Student: An arginine on one of the target's helices meets two of the binder's loops at once, so I start there. The target is small ribosomal subunit protein bS20 from a Planctomycetota bacterium, and the binder is a nanobody, numbered sequentially along its chain.

Target sequence: MPHSLSAKKRTRQNLRRRQHNRTTKSRIRTAHKRFLDAVDAKDVSTARDRFCVVERLLHRAANNGPIHRNAAARHISRMQKRLAEAEAASA

Starting nanobody: EVQLVESGGGLVQPGGSLRLSCTTSTSDFSSFRMGWYRQAPGKQRELVASISYSGRANYADSMKGRFTISRDNARNTVFLEMNNLTTEDTAVYYCNADTLSGDLEEEEYWGQGTQVTVSS

Structure prediction before any mutation:
Amino acid sequence: MPHSLSAKKRTRQNLRRRQHNRTTKSRIRTAHKRFLDAVDAKDVSTARDRFCVVERLLHRAANNGPIHRNAAARHISRMQKRLAEAEAASA
Amino acid sequence: EVQLVESGGGLVQPGGSLRLSCTTSTSDFSSFRMGWYRQAPGKQRELVASISYSGRANYADSMKGRFTISRDNARNTVFLEMNNLTTEDTAVYYCNADTLSGDLEEEEYWGQGTQVTVSS
Repeated sequence: MPHSLSAKKRTRQNLRRRQHNRTTKSRIRTAHKRFLDAVDAKDVSTARDRFCVVERLLHRAANNGPIHRNAAARHISRMQKRLAEAEAASA
Repeated sequence: EVQLVESGGGLVQPGGSLRLSCTTSTSDFSSFRMGWYRQAPGKQRELVASISYSGRANYADSMKGRFTISRDNARNTVFLEMNNLTTEDTAVYYCNADTLSGDLEEEEYWGQGTQVTVSS
């Protein structure tokens, strides 16, 4: 006999939660790569735009998802430093 | 743990050419930004060239036109073609790789370096 409908429902909810978290991390990873690509190309305007995308995704993931607030802040700080270095080099 | 192995260094005359290779041990090579750095005696390590996960190359201003970075994702290898070498290009050349992991941890790896010596 199936154990219970509640147990099967919780299993499905856990799988959806894991997939959502994986998708969230994958979006951040992709956006971060695009940010670094713009920094390396010295395209400061694009790098600023892409930083904003990564920052927003990190804040969402820290508030409602799989990333601790301290980890999000660390990534944002490191990206701000890289952007500032790129801005200085292009001045 | 990712390992980077450089090869292709050696002794060359001024005006000569060398091609450096760096092979990596990762199954996720296409996610890495790859780079070549160099350190001459008594100087700080400096960027020579980098190539993004998408294949976009970036060069230090002093290397433009003489050096070409490329990557072969099927072979997990990054290359640096160096042309018209001068004695000022004498240095240890290091392969570098960085990425964010799937768990969003920053990862950075360095090779052991390969010596390039340009002398007449």

Tutor: That arginine is target R29, contacted by CDR1 and CDR3, while CDR2 lies farther along the helix near target D37. All structures and outcomes here are computed, and no affinity is measured.

Student: The first candidate changes S to D at position 31, T to Y at 99, L to Q at 100 and L to S at 104. Binder S31 hydrogen-bonds to target R29, which T99 grazes. Binder L100 lies against target R29 and H32, and L104 nestles among target K25, I28, R29 and I67. What happens?

Tutor: The set is predicted to impair binding severely, and no reliable complex emerges. Making both leucines polar probably sacrifices nonpolar contact, though no substitution is isolated.

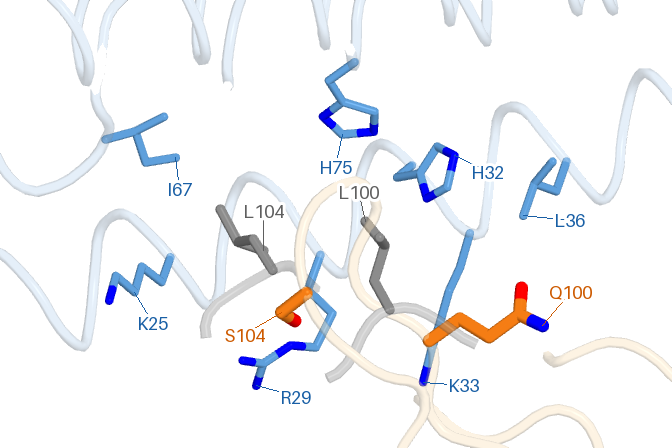
Substitutions L to S at 104 and L to Q at 100 near target K25, R29, H32 and I67, with old side chains gray, new ones orange and target residues blue. These views use one predicted model apiece and draw its polar contacts as dashes; the discussion ignores those that don't recur across predictions.

Student: Next come S to D at position 31, F to Y at 32, Y to H at 53 and R to Y at 56. Binder F32 has no stable contact, Y53 rests on target K33, and R56 pairs with target D37 and touches A41.

Tutor: Predicted binding is essentially unchanged, so the start remains the working design. Binder D31 forms salt bridges with target R29 and K33, H53 stays against K33, and Y56 covers D37, D40 and A41. Binder Y32 contacts nothing steadily. The bridges from binder D28 and R56 disappear, perhaps cancelling the gains.

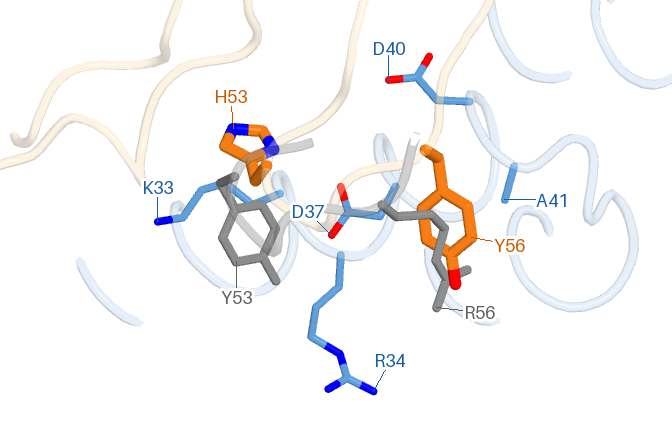
Substitutions R to Y at 56 and Y to H at 53 near target K33, D37, D40 and A41.

Student: What about D to N at position 28, R to H at 33, Y to R at 53 and T to A at 99? Binder D28 bridges to target R29, and binder R33 to target D40, despite nearby target R82. Binder Y53 and T99 touch target K33 and R29, respectively.

Tutor: By the model, this candidate is far less likely to bind, and its placement is uncertain. Removing those charge pairs while putting arginine beside target K33 could explain that.

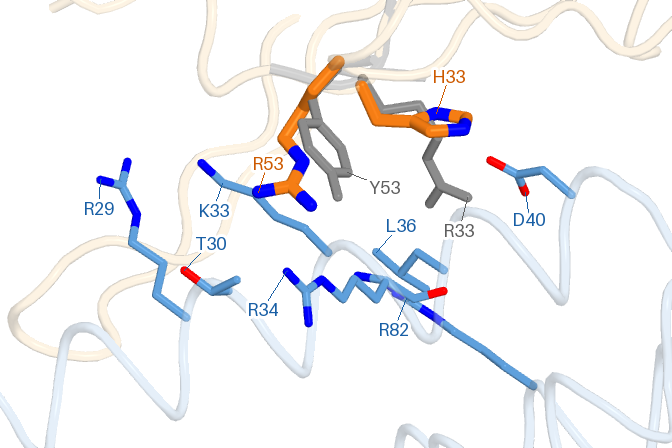
Substitutions R to H at 33 and Y to R at 53, overlaid on the earlier pose near target K33, D40 and R82.

Student: And S to H at position 52 alone, in CDR2? The serine hydrogen-bonds to target D37.

Tutor: That single substitution is predicted to impair binding greatly, leaving no dependable arrangement. A small hydroxyl suits a close approach to a carboxylate, and histidine's ring may simply not fit.

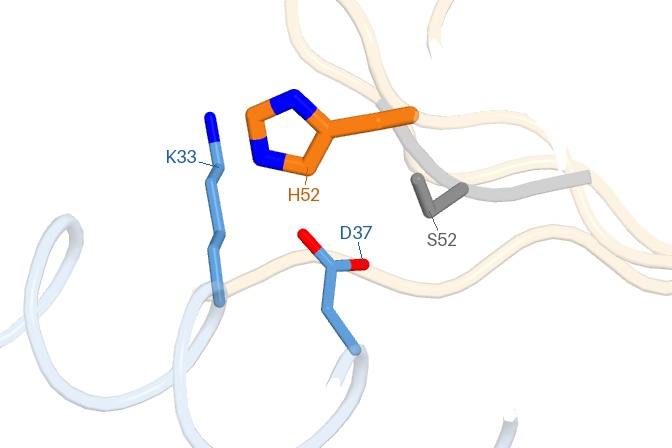
Substitution S to H at 52 near target K33 and D37.

Student: In CDR3, G to K at position 102 replaces a glycine that only brushes target K25 and R29.

Tutor: This is predicted to improve binding, and it becomes the working design. The lysine also only brushes those residues, so the contacts leave the gain unexplained.

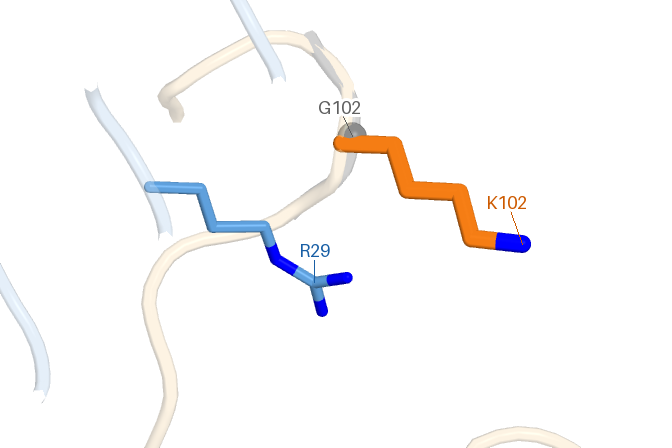
Substitution G to K at 102 near target R29.

Student: With K102 in place, take S to D at position 31, Y to H at 53, S to G at 54 and R to Y at 56. The old residues meet target R29, K33, D37 and A41, respectively, S54 through a hydrogen bond.

Tutor: The candidate is more likely to bind, by the model, and all four carry forward. Binder D31 bridges to target R29 and K33 as the bridge from binder D28 goes. Binder H53 contacts target K33 and L36, G54 bonds to D37 through its backbone, Y56 spreads over D37, D40 and A41, and S52 now touches D40.

Three of these appeared in the earlier neutral set. The difference could come from G54, from K102 or from keeping binder F32.

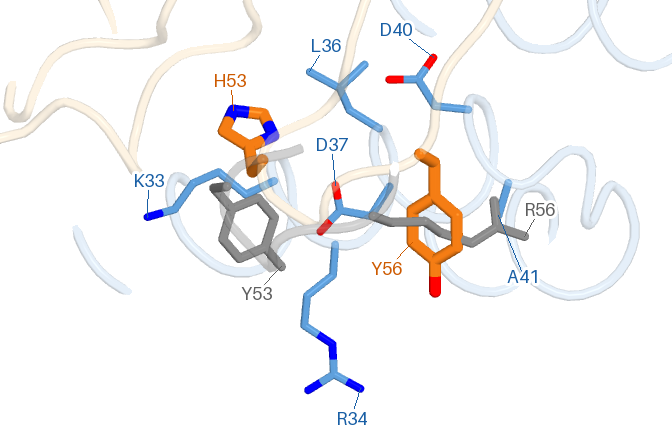
Substitutions R to Y at 56 and Y to H at 53 near target K33, L36, D37, D40 and A41.

Student: Now G to A at position 54, T to I at 99 and E to R at 105. Binder G54 has that backbone bond to target D37, T99 skims target R29, and E105 has no lasting contact.

Tutor: Together they are predicted to improve binding, giving a new working design. Their own contacts stay much the same, but binder H53 gains backbone and side-chain hydrogen bonds to target D37, and K102 settles against target R29. The loops may sit better, though no one substitution earns the credit.

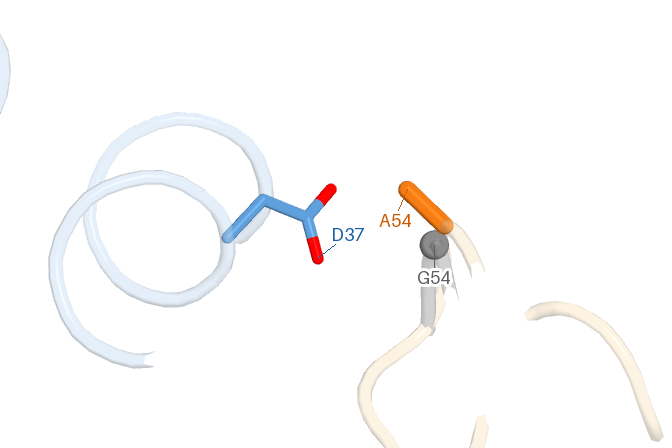
Substitution G to A at 54 beside target D37.

Student: Consider D to N at position 31, S to E at 52, S to K at 101 and L to V at 104. Binder D31 pairs with target R29 and K33, S52 meets D37 and D40, S101 grazes R29, and L104 fills the patch around target I28 and I67.

Tutor: The model finds this much less likely to bind and cannot place it reliably. Plausibly, N31 gives up useful charge, E52 faces acidic residues, and valine is too short for the patch.

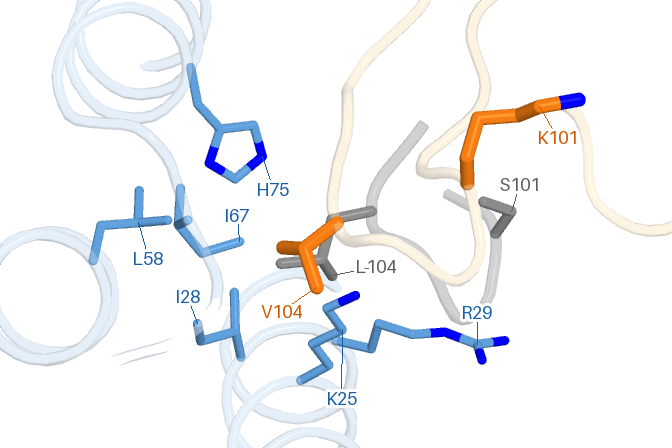
Substitutions L to V at 104 and S to K at 101 near target K25, I28, R29 and I67.

Student: Within CDR2, what about S to N at position 52, H to K at 53 and N to E at 58? Binder S52 and H53 hydrogen-bond to target D37, and N58 to target K42 and the D40 backbone.

Tutor: A large impairment of binding is predicted, with no convincing complex. The hydrogen-bond network may need these particular shapes, and lysine at 53 would neighbour target K33.

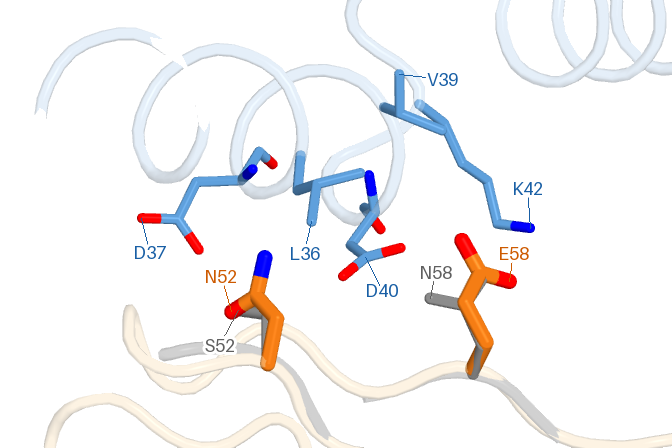
Substitutions N to E at 58 and S to N at 52, overlaid on the earlier pose near target D37, D40 and K42.

Student: Suppose Y to L at position 56, L to V at 100 and L to T at 104. Binder Y56 covers target D40 and A41, L100 leans on target H32 with a backbone bond to R29, and L104 occupies its patch.

Tutor: This candidate is far less likely to bind, by the model, and has no trustworthy orientation. Every side chain shrinks, and valine and threonine branch close to the backbone, so they may not reach the surfaces leucine covers.

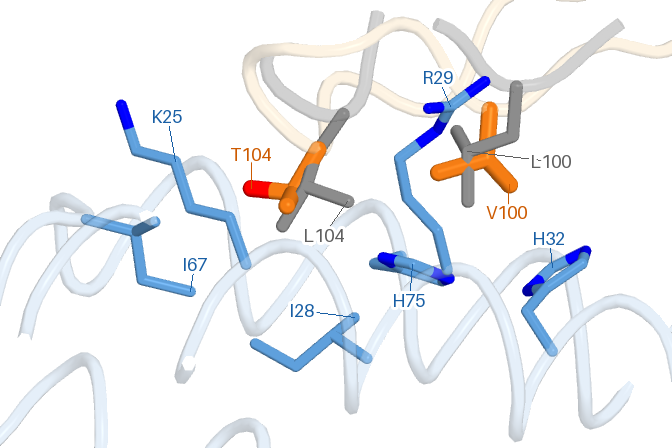
Substitutions L to T at 104 and L to V at 100 near target I28, R29, H32 and I67.

Student: Another combines D to N at position 31, Y to W at 56, L to P at 100 and L to I at 104. The old residues contact target R29 and K33, D40 and A41, R29 and H32, and the I28 patch, respectively.

Tutor: These are predicted to impair binding sharply, and no clear binding mode remains. Proline constrains the backbone at a position that bonds to target R29, and N31 lacks charge. With those alongside, isoleucine and tryptophan cannot be judged separately.

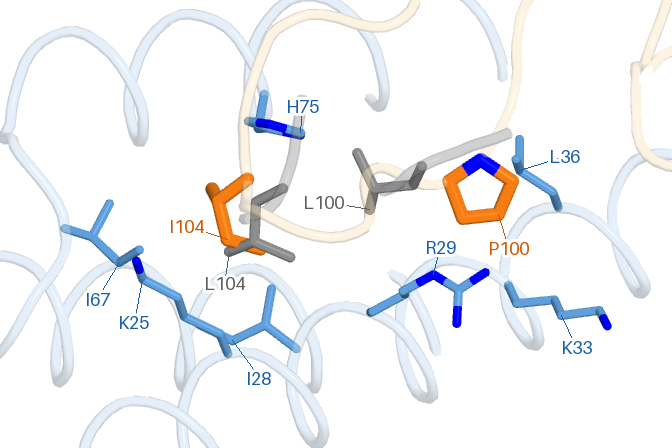
Substitutions L to I at 104 and L to P at 100 near target K25, I28, R29 and I67.

Student: What does L to E at position 100 do by itself? The leucine touches target H32, and its backbone bonds to R29.

Tutor: By the model, it makes the nanobody much less likely to bind, with no settled complex. Although the surroundings are basic, this spot seems to need leucine's nonpolar shape more than a complementary charge.

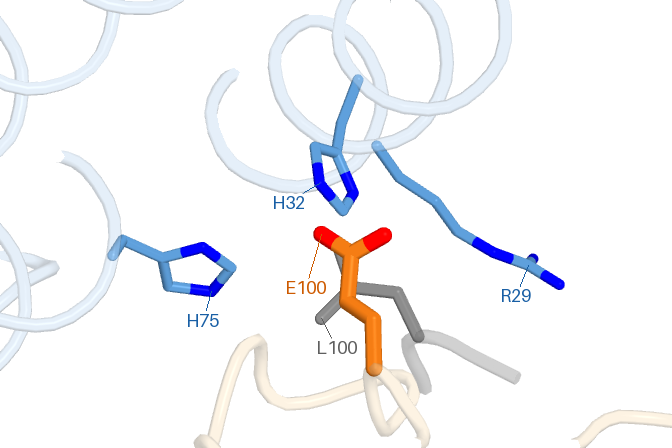
Substitution L to E at 100 near target R29, H32 and H75.

Student: Then D to E at position 31, A to R at 54 and S to E at 101? Binder D31 bridges to target R29 and K33, the A54 backbone bonds to D37, and S101 lightly touches R29.

Tutor: The prediction is heavily impaired binding, without a credible placement. The charges look suitable, but each side chain grows, so crowding is a possible cause.

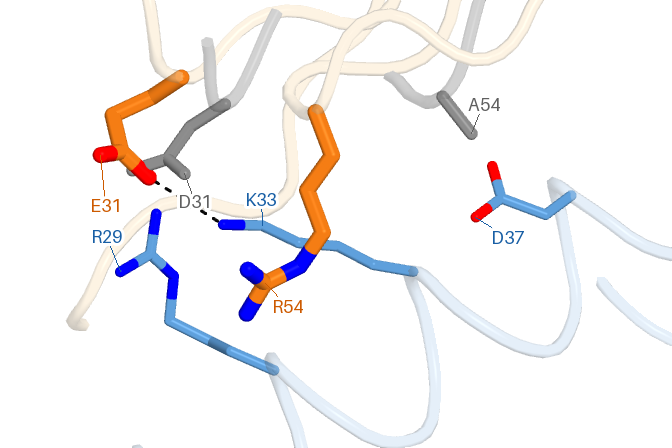
Substitutions D to E at 31 and A to R at 54 near target R29, K33 and D37.

Student: Take A to R at position 54, Y to R at 56, I to T at 99 and K to E at 102. Binder A54 bonds to target D37, Y56 covers D40 and A41, I99 skims R29, and K102 rests against it.

Tutor: This is far less likely to bind, by the model, although a complex is still predicted. Binder R54 has no steady partner, R56 only grazes target D37, and T99 and E102 just brush R29. Binder S52 loses target D37 and D40, while N58 gains contact with D40. The arginines may displace CDR2 instead of pairing with the acids.

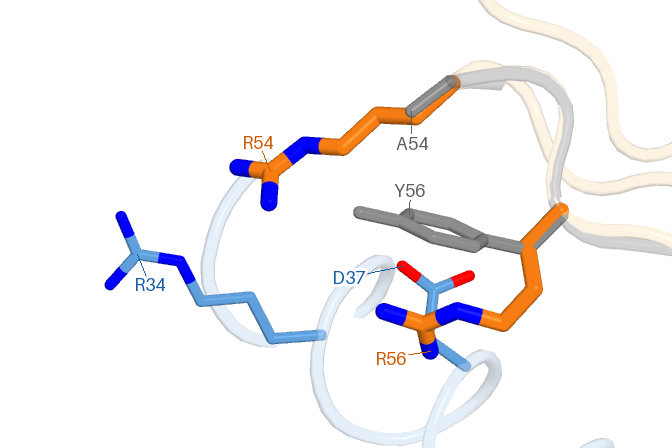
Substitutions Y to R at 56 and A to R at 54 near target R34 and D37, with the old binder overlaid on the new pose.

Student: How about A to S at position 54, I to T at 99, K to R at 102 and R to E at 105? The first three touch target D37, R29 and R29 again, while binder R105 has no regular partner.

Tutor: They are predicted to impair binding, so the working design stays. Binder S54 hydrogen-bonds to target D37, but H53 loses its backbone bond there, and both H53 and binder R33 leave target L36. Binder R102 puts its charge close to target R29, which may add repulsion.

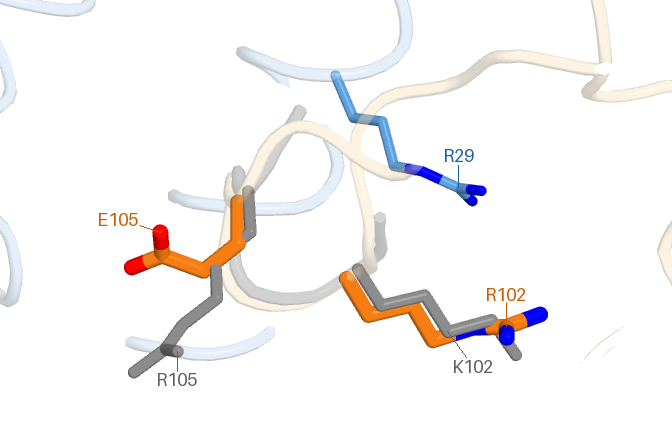
Substitutions K to R at 102 and R to E at 105 with target R29.

Student: And S to G at position 101, where the serine makes only slight contact with target R29?

Tutor: That candidate is less likely to bind, by the model. Glycine gains a backbone bond to target R29, but binder D31 lies less closely against R29, and H53 and A54 lose their backbone bonds to target D37. A more flexible CDR3 may shift the whole nanobody.

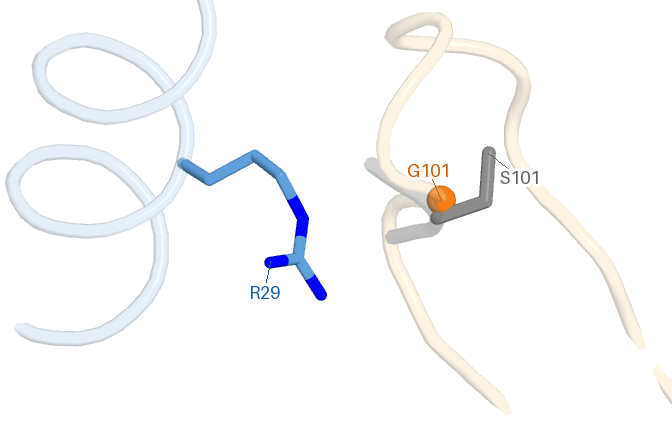
Substitution S to G at 101 beside target R29.

Student: What of D to V at position 28, H to Q at 53 and L to Q at 104? Binder D28 now only grazes target R29, H53 engages target K33, L36 and D37, and L104 sits in its patch.

Tutor: The set is predicted to impair binding strongly, with no reliable fit. Losing the ring at 53 and making 104 polar are the likelier causes.

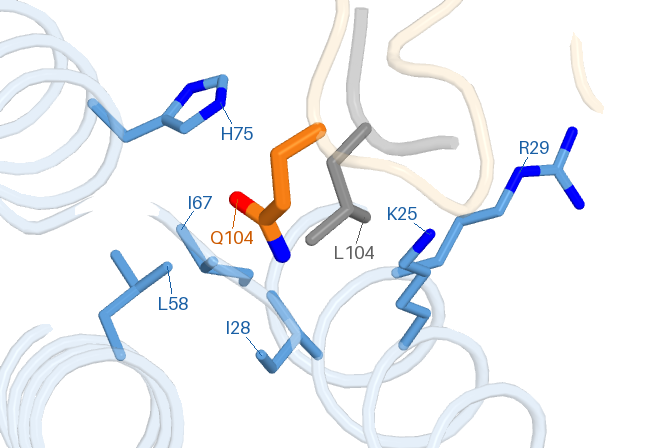
Substitution L to Q at 104, overlaid on the earlier pose near target K25, I28, R29 and I67.

Student: Which design comes out best overall?

Tutor: The working design carrying D31, H53, A54, Y56, I99, K102 and R105. It is far more likely to bind than the start, by the model, though its interface is predicted with only moderate confidence.

Final sequence: EVQLVESGGGLVQPGGSLRLSCTTSTSDFSDFRMGWYRQAPGKQRELVASISHAGYANYADSMKGRFTISRDNARNTVFLEMNNLTTEDTAVYYCNADILSKDLREEEYWGQGTQVTVSS

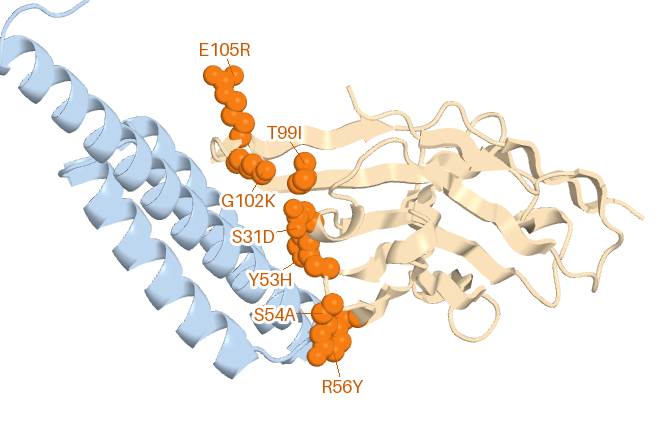
The whole final complex, with the target pale blue, the binder pale orange and side chains that differ from the start as orange spheres.

Student: So what does this target want from a binder?

Tutor: The predictions favor leucines at binder positions 100 and 104, against target H32 and the patch of K25, I28, R29 and I67. The evidence is direct for 100, while 104 changes only alongside other substitutions. They favor aspartate at 31 facing target R29 and K33, serine at 101 and lysine at 102. Binder R33, D103 and E106 retain salt bridges to target D40, K25 and R78, though none is tested alone.

Around target D37 and D40, they favor a compact, hydrogen-bonding CDR2, with serine at 52, histidine at 53, a small residue at 54 and asparagine at 58, plus tyrosine at 56 over target A41. They weigh against bulk at 52 or 54, glycine at 101, and trading either leucine for a polar or charged residue, even when the charge looks complementary.